The target was a bacterial HEPN domain-containing protein.

Target sequence: MDAKRSLVRNWIMKARRDLLSAKKLARGKELYLDTAIYHCQQLAEKVIKGWLVYNDIPFSKTHDLRLLVALAAETETRFNEWLDAAEQITPYATAYRYPGEVLEPTEEEYQKVFKAAVDFYGFVCSLLPPELTVP

Starting nanobody sequence: QVQLQESGGGLVQPGGSLRLSCAASGRISGINVGSWFRQAPGKEREFVATAIFSSGMIFYADSVQGRFTVSRDNAKNTVYLQMNSLKPEDTAVYYCAIQAWDYDYDLTHYWGQGTQVTVSS

Co-folded model of the target and the binder:
């Protein structure tokens, strides 16, 4: 596997680790939904960055999925269908991570964001060679 | 281990139809995404279609829009590609890929070996 393909695969695998982390944090006796929902945003950010690398599209250091999705849509117009999801997920790069925001997300809020992030991950992976999306 | 078995390929005349099946064998609890790629001789593998079944979003390559349809049968753990109005340029090896939940609630990707579709008079 060449260097670019290895880098892309690493981005996708890191995204997968965020997905699995969110699931672990959102189940069991104690729920850590504030941290779990952050991983949903990280999952979406990393998977689209992997796709951008695969397509040789440079991107700035940002957590803003709206910018990343809009950038991707310049090459792959199907990304336009994900702008609402990007808007939905982007706040969780920071939302429950620091003092001042007292409340955790509800389980309903978490589940909506998790579903959007997982669906986005599935869509983006479907645009990549399958060998780059498996462990 | 989950394995994908593709079937339904073959030789067909222009204007004809084929239905490709992609059956997952093994323990999966649900298919979240089903997608199809194809690769013609001397060409790069290209996107054909993907369906995000949980959201109902379905995407097609421009070259197949209106002619191809993706669907699934969850009871059979199978994804389908219905191909109508086939043209010689549809000739390729067609690959299925799925993203599925297993019974341990892991989300994993699988792909098949490919099935040949040849559209020729």
């Amino acid at each position: 596997m060449d260097a670019k393909r290895s880098l892309v695969r690493n981005w996708i695998m890191k995204a997968r680790r965020d997905l699995l982390s969110a699931k672990k944090l959102a189940r069991g006796k104690e729920l850590y939904l504030d941290t779990a929902i952050y991983h949903c945003q990280q999952l979406a950010e990393k998977v689209i960055k992997g796709w951008l690398v695969y397509n040789d599209i440079p991107f700035s250091k940002t957590h803003d999925l709206r910018l990343l999705v809009a950038l991707a849509a310049e090459t792959e117009t199907r990304f336009n269908e994900w702008l609402d999801a990007a808007e939905q997920i982007t706040p969780y790069a920071t939302a429950y991570r620091y003092p001042g925001e007292v409340l955790e997300p509800t389980e309903e809020e978490y589940q909506k964001v998790f579903k959007a992030a997982v669906d986005f991950y599935g869509f983006v992976c479907s645009l990549l060679p399958p060998e780059l999306t498996v462990p | 281990q989950v394995q994908l078995q593709e079937s339904g390929g073959g030789l067909v005349q222009p204007g004809g139809s084929l239905r490709l099946s992609c059956a997952a064998s093994g323990r999966i609890s649900g298919i979240n995404v089903g997608s199809w790629f194809r690769q013609a001789p001397g060409k790069e593998r290209e996107f054909v279609a993907t369906a995000i079944f949980s959201s109902g979003m379905i995407f097609y390559a421009d070259s197949v829009q209106g002619r191809f349809t993706v669907s699934r049968d969850n009871a059979k753990n199978t994804v389908y590609l219905q191909m109508n109005s086939l043209k010689p340029e549809d000739t390729a090896v067609y690959y299925c890929a799925i993203q599925a939940w297993d019974y341990d609630y892991d989300l994993t990707h699988y792909w098949g070996q490919g099935t040949q579709v040849t559209v020729s008079s």

All structures and binding effects described here were predicted from computer models of the interface, and none was measured.

The first step changed the binder's Phe59 to Trp in CDR2 and Gln99 to Val in CDR3 (numbered sequentially along the chain). Phe59 had nestled against target Arg78, Glu81, Trp82 and Phe123, while Gln99 had grazed Tyr121 and Gly122. What the pair did was reduce predicted binding, so the starting design remained the incumbent, the best so far. Trp59 kept the same neighbors and Val99 met target Gly122, but binder Tyr60 lost its backbone hydrogen bond to Arg78, and binder Thr50 its packing against Ser126. The larger ring may have nudged CDR2 out of position.

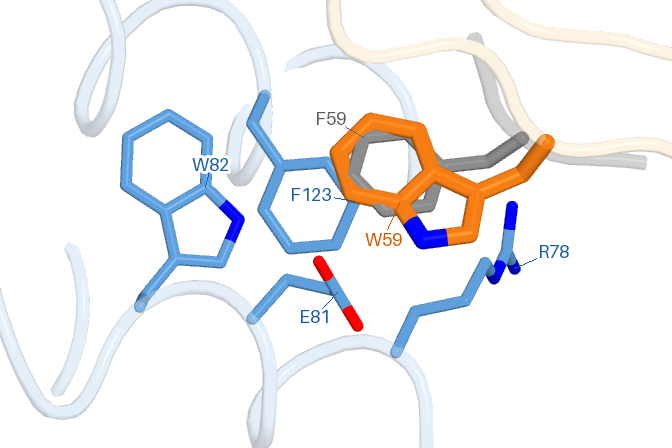
Phe59 to Trp is shown beside target Arg78, Glu81, Trp82 and Phe123, with the old side chain gray, the new one orange and the target's residues blue. Dashes in these pictures mark polar contacts in a single prediction; a bond that most other predictions lack is treated as absent in the text.

The second step changed Tyr105 to Trp and Asp106 to Gly in CDR3. The backbone of Tyr105 had hydrogen-bonded to target Lys23, and Asp106 had brushed Arg16, Leu20 and Lys23. For this pair, the computed binding verdict was neutral, and the incumbent stayed. The backbone at 105 now bonded to target Arg16, while Gly106 made only faint contact. One hydrogen bond had apparently been traded for another of similar worth.

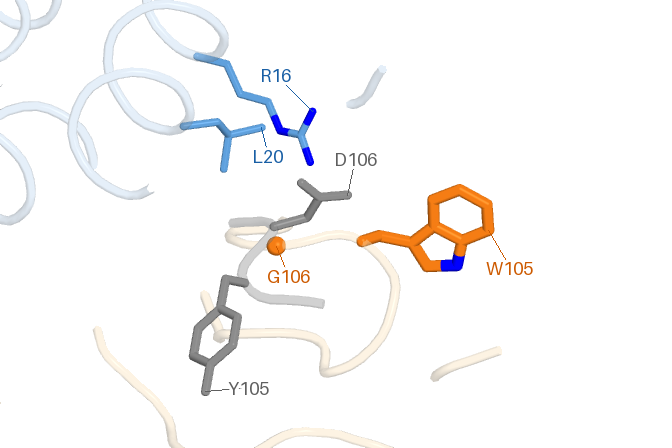
Tyr105 to Trp and Asp106 to Gly appear near target Arg16 and Leu20, with the old binder laid onto the new pose.

Next came Val33 to Ile in CDR1 and Ser55 to Gly in CDR2. Val33 had rested on target Gly122, and Ser55 had lightly touched Lys115 and Asp119. In this variant, the binder's predicted hold on the target was far weaker, and both mutations were dropped. The binder could not be placed reliably, so no new contacts could be assigned. A side chain facing a helical glycine lies close to the backbone, and there may have been no room for isoleucine's extra carbon, although added flexibility at 55 could also have mattered.

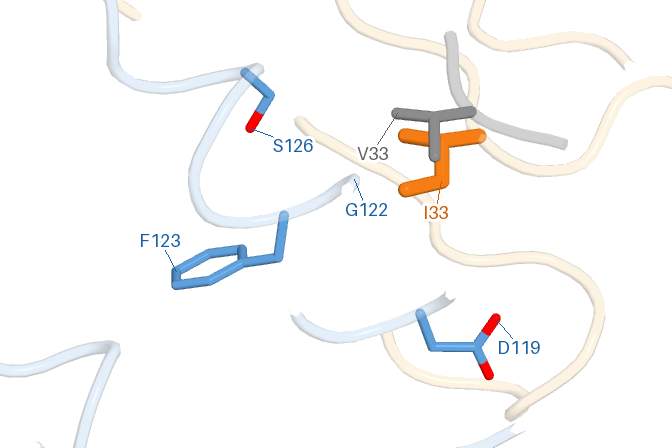
Val33 to Ile is shown with target Asp119, Gly122, Phe123 and Ser126.

The fourth step combined Ile58 to Thr in CDR2 with Gln99 to Leu. Ile58 had made no lasting contact, and Gln99 had only skimmed target Tyr121 and Gly122. What these mutations did was boost predicted binding, and the variant became the incumbent. Leu99 packed against target Tyr121, which binder His109 gave up, and binder Thr108 gained a hydrogen bond to target Arg16. Since Thr58 stayed clear of the target, the fit of a nonpolar leucine against an aromatic ring was the likelier explanation, though neither mutation was tried alone.

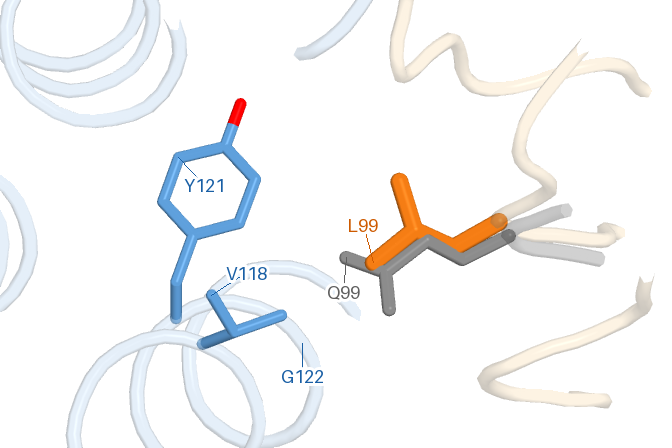
Gln99 to Leu is shown with target Val118, Tyr121 and Gly122.

The fifth step changed Ser35 to Glu in CDR1 and Ser55 to His. Ser35 had just reached target Ser126, and Ser55 had grazed Lys115 and Asp119. The computed verdict on binding was strongly unfavorable, and the incumbent stood. No dependable arrangement of the complex emerged. Either larger side chain might have crowded the target helix, and the glutamate might also have buried a charge without a partner.

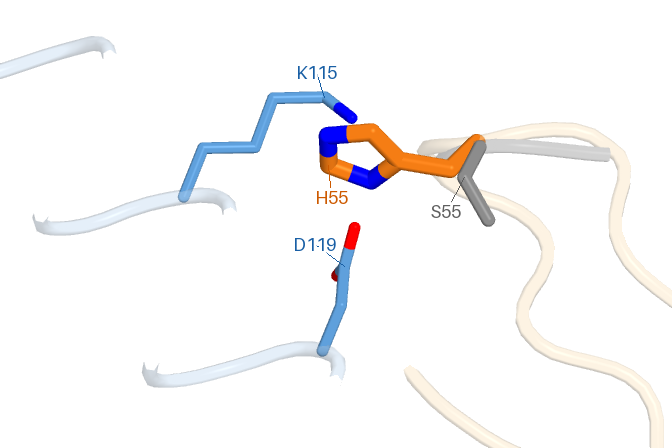
Ser55 to His appears near target Lys115 and Asp119, with the variant laid onto the earlier design's pose.

The sixth step changed Asn32 to His in CDR1 and His109 to Arg in CDR3. Asn32 had brushed target Val118 and Asp119, while His109 had lain against Cys125 and Thr133, hydrogen-bonding to the latter. In this variant, the binder's modelled hold was stronger, and both mutations were carried forward. His32 packed against target Val118 and hydrogen-bonded to Asp119, a double role suited to a polar ring. Arg109 kept its predecessor's partners, reached target Val134 and bonded to the backbone of Cys125. Both replacements plausibly helped by spanning gaps, but their contributions could not be separated.

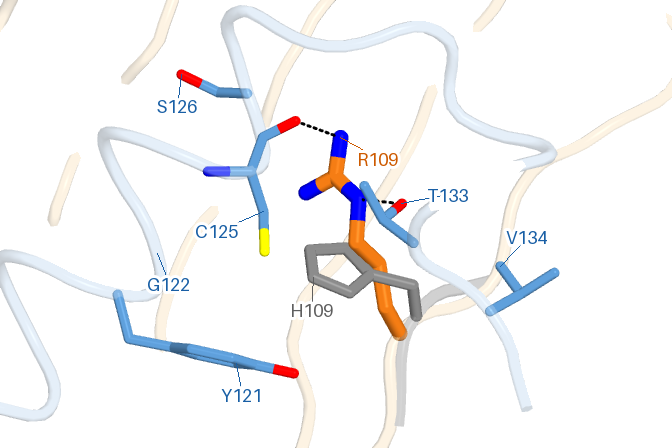
His109 to Arg is shown with target Tyr121, Gly122, Cys125, Ser126, Thr133 and Val134.

The seventh step paired Ser55 to Trp with Asp104 to Glu in CDR3. Both old residues had made marginal contact, Ser55 with target Lys115 and Asp119, and Asp104 with Arg27. What the pair did was sharply reduce predicted binding, and it was discarded. The model gave no trustworthy placement of the binder. Because the change at 104 was conservative, and histidine at 55 had accompanied a similar loss, a bulky ring at 55 was the more probable cause.

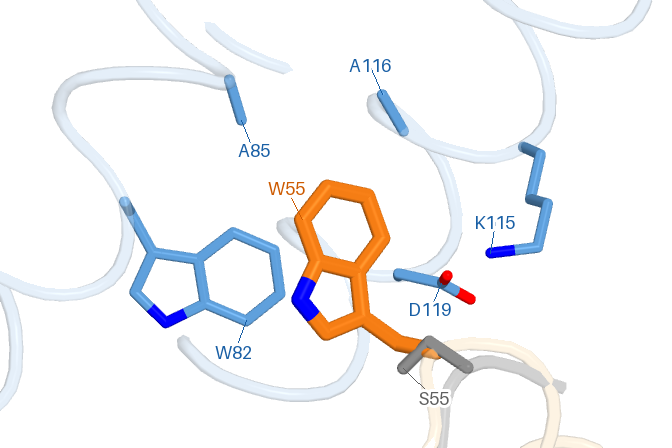
Ser55 to Trp is shown with target Trp82, Ala85, Lys115, Ala116 and Asp119.

The eighth step changed Ser55 to Asn and Tyr105 to Ser. Ser55 had still skimmed target Lys115 and Asp119, while Tyr105 by then leaned on Lys23 and Arg27. Here the predicted binding verdict was neutral, and neither mutation was kept. Asn55 packed against target Asp119 and hydrogen-bonded to it, whereas Ser105 scarcely reached the tyrosine's partners. A gain may have offset a loss, or both may have mattered little. Either way, position 55 seemed to accept a modest polar side chain.

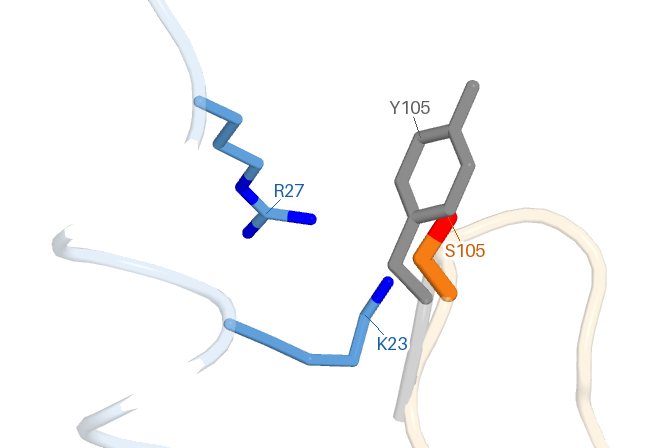
Tyr105 to Ser is shown with target Lys23 and Arg27.

The ninth step changed Ser54 to Gly and Phe59 to Leu, both in CDR2. Ser54 had hydrogen-bonded to target Asp119, and Phe59 had sat among Arg78, Glu81, Trp82 and Phe123. In this variant, the expected hold on the target was far weaker, so the incumbent remained. The modelled complex was too uncertain for contacts to be read. Removing a hydrogen-bonding hydroxyl and a flat aromatic ring together probably loosened CDR2 at both places.

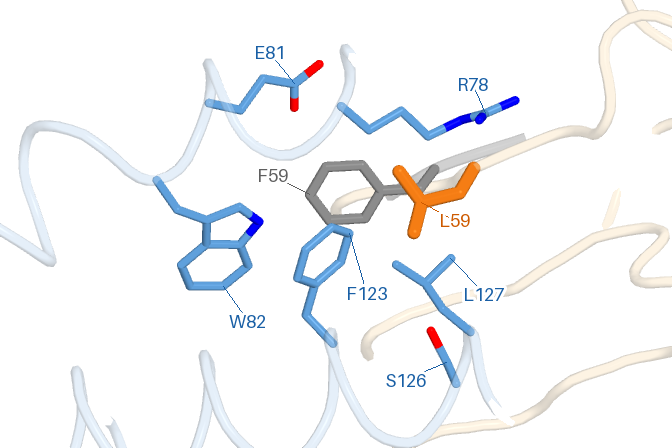
Phe59 to Leu is shown with target Arg78, Glu81, Trp82, Phe123, Ser126 and Leu127.

The tenth step combined Val33 to Ile with Thr108 to Ser in CDR3. Val33 had rested on target Gly122, and Thr108 had bonded to Arg16 and touched Pro135. What these mutations did was cut predicted binding steeply, and they were set aside. Ile33 still met target Gly122, and Ser108 kept the hydrogen bond while losing Pro135. Such small contact changes did not explain so large a loss. Isoleucine at 33 had now appeared in two much poorer variants, however, suggesting a tight limit on size there.

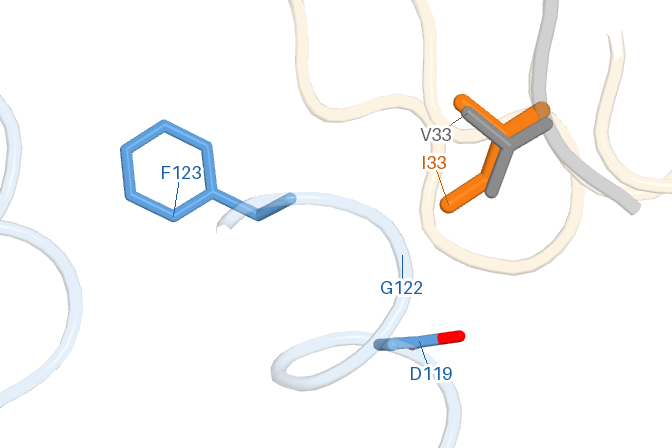
Val33 to Ile is shown with target Asp119, Gly122 and Phe123.

The eleventh step changed Phe59 to Val and Thr108 to Phe. Phe59 had occupied the patch around target Trp82, and Thr108 had engaged Arg16 and Pro135. For this pair, the computed binding verdict was heavily unfavorable, and the incumbent was retained. Val59 reached target Arg78 and Phe123 but no longer Glu81 or Trp82, and Phe108 merely brushed Arg16. Binder Arg45 also lost its packing with target Pro130, though binder Tyr105 regained its backbone bond to Lys23. Valine probably underfilled the patch, and the lost hydrogen bond at 108 may have added to the cost.

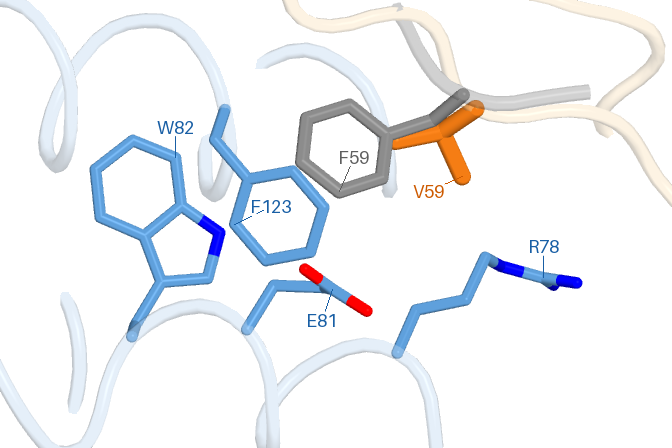
Phe59 to Val is shown with target Arg78, Glu81, Trp82 and Phe123.

The twelfth step changed Asp102 to Arg and Tyr105 to Gly in CDR3. Asp102 had made no consistent contact, while Tyr105 had lain against target Lys23 and Arg27. In this variant, the binder's predicted hold was stronger, and it became the incumbent. Arg102 stayed off the target and Gly105 only grazed Leu20 and Lys23, but their neighbors shifted. Binder Asp106 formed a salt bridge with target Arg16 as binder Thr108 lost its bond there. Binder Arg109 left target Val134, bonded to the backbone of Leu128 and packed against Pro130, which binder Arg45 released. The benefit therefore seemed indirect, perhaps because glycine's flexibility or the reversed charge let the loop settle differently.

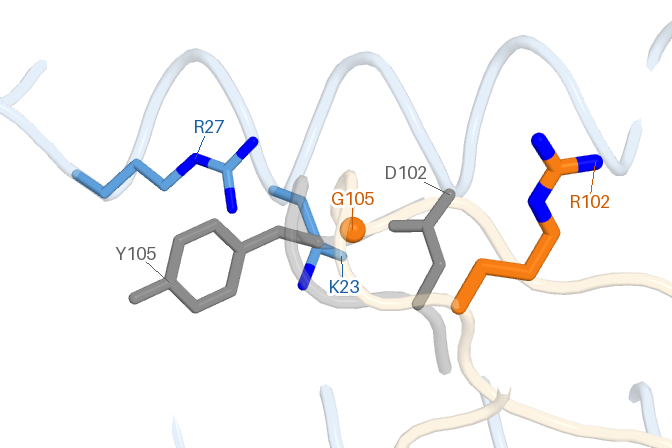
Tyr105 to Gly and Asp102 to Arg are shown with target Lys23 and Arg27.

The thirteenth step changed Thr50 to Met in CDR2 and Thr108 to Pro. Thr50 had both packed against and hydrogen-bonded to target Ser126, and Thr108 by then only brushed Arg16. What the pair did, basically, was leave predicted binding as it was, and the incumbent stayed. Met50 gave up the hydrogen bond but spread across target Phe123, Ser126 and Leu127, while Pro108 remained peripheral. CDR3 gained packing elsewhere, but binder Leu107 lost its backbone bond to target Arg16, and binder Phe37 its contact with Pro130. The added packing appeared roughly to repay the losses.

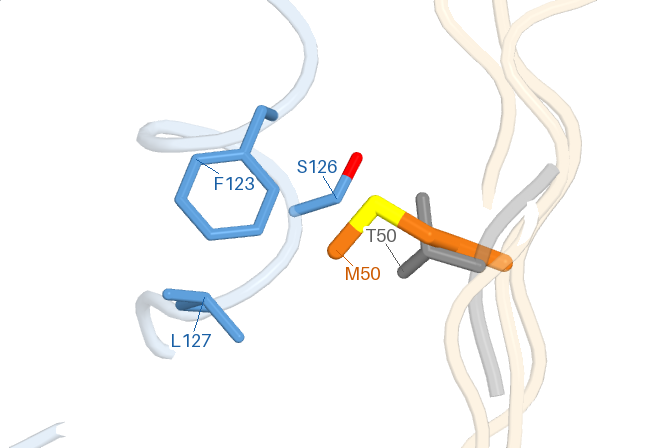
Thr50 to Met is shown with target Phe123, Ser126 and Leu127.

The fourteenth step changed Thr50 to Ser and Thr108 to Gln, starting from the same contacts with target Ser126 and Arg16. The modelled verdict on binding was unfavorable, and neither mutation was adopted. Ser50 kept the hydrogen bond to Ser126 but lost the packing, Gln108 skimmed target Arg16 and Pro135, and binder Arg109 lost its bond to the Leu128 backbone. Together with the methionine result, this suggested that packing at 50 mattered, although a cost from Gln108 could not be excluded.

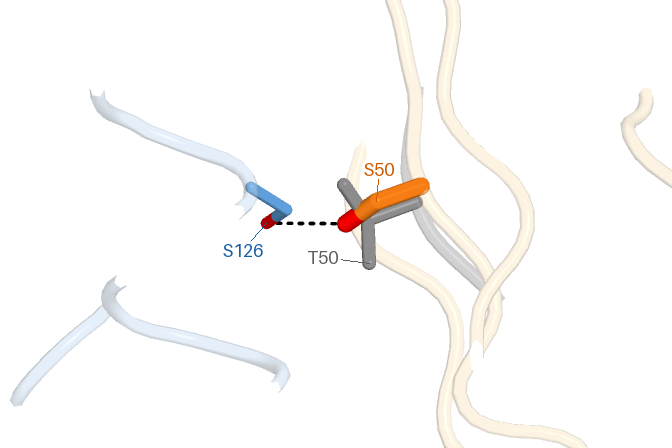
Thr50 to Ser is shown with target Ser126.

The fifteenth step changed Trp101 to Glu and Gly105 to Trp in CDR3. Trp101 had rested against target Lys23, and Gly105 had grazed Leu20 and Lys23. In this variant, the computed hold on the target was essentially unchanged, so the incumbent stood. Glu101 formed a salt bridge with Lys23, while Trp105 bonded to that lysine through its backbone and leaned on target Arg27. Binder Arg45 and Thr108 recovered earlier contacts, but binder Leu107 and Arg109 lost hydrogen bonds involving backbone atoms. The loop seemed to have exchanged one set of interactions for a comparable one.

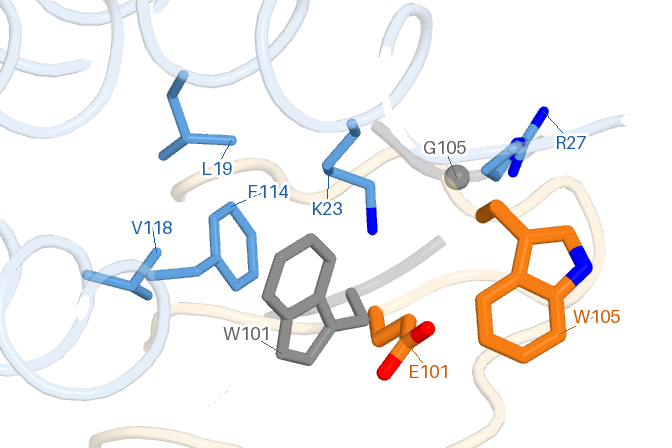
Trp101 to Glu and Gly105 to Trp are shown with target Leu19, Lys23, Arg27, Phe114 and Val118.

The sixteenth step changed Ile52 to His in CDR2 and Asp106 to Pro. Ile52 had packed against target Trp82, Asp119 and Phe123, and Asp106 had held the salt bridge with Arg16. What these mutations did was greatly reduce predicted binding, and they were rejected. No reliable placement was found from which to judge contacts. Histidine may have suited the largely aromatic patch poorly, while proline removed a charge and probably restricted the loop's backbone.

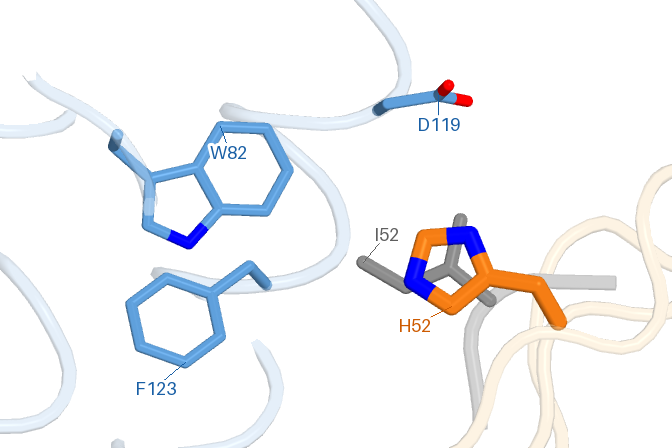
Ile52 to His appears near target Trp82, Asp119 and Phe123, with the variant laid onto the earlier design's pose.

The best design overall was the incumbent from the twelfth step, carrying Asn32 to His, Ile58 to Thr, Gln99 to Leu, Asp102 to Arg, Tyr105 to Gly and His109 to Arg. It was predicted to bind far better than the starting nanobody, and its interface was modelled with confidence.

Final sequence: QVQLQESGGGLVQPGGSLRLSCAASGRISGIHVGSWFRQAPGKEREFVATAIFSSGMTFYADSVQGRFTVSRDNAKNTVYLQMNSLKPEDTAVYYCAILAWRYDGDLTRYWGQGTQVTVSS

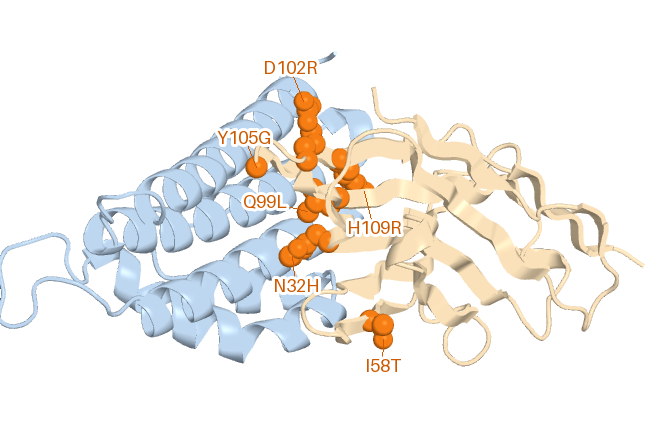
The whole final complex is shown with the target pale blue, the binder pale orange and the side chains that differ from the start as orange spheres.

Because mutations came in pairs, the preferences of single positions remained inferences. The predictions favored a closely fitted nonpolar core, with the binder's Phe59 and Ile52 against target Trp82 and Phe123, a compact Val33 over Gly122, and Leu99 beside Leu107 on target Tyr121. Around it they favored matched polar groups: binder His32 and Ser54 bonding to target Asp119, an acidic Asp106 facing Arg16, and a long Arg109 reaching the backbone of Cys125 and Leu128. Position 50 appeared to need enough bulk to pack against target Ser126. The binder's framework residues Phe37, Arg45, Phe47, Tyr60 and Trp111 also carried the modelled interface, but were never varied.

The predictions were more permissive near target Lys23, where binder position 105 accepted small or large residues and 101 tolerated glutamate. They disfavored variants with tryptophan, leucine or valine at 59, isoleucine at 33, serine at 50 or a bulky ring at 55, as well as histidine at 52 combined with proline at 106.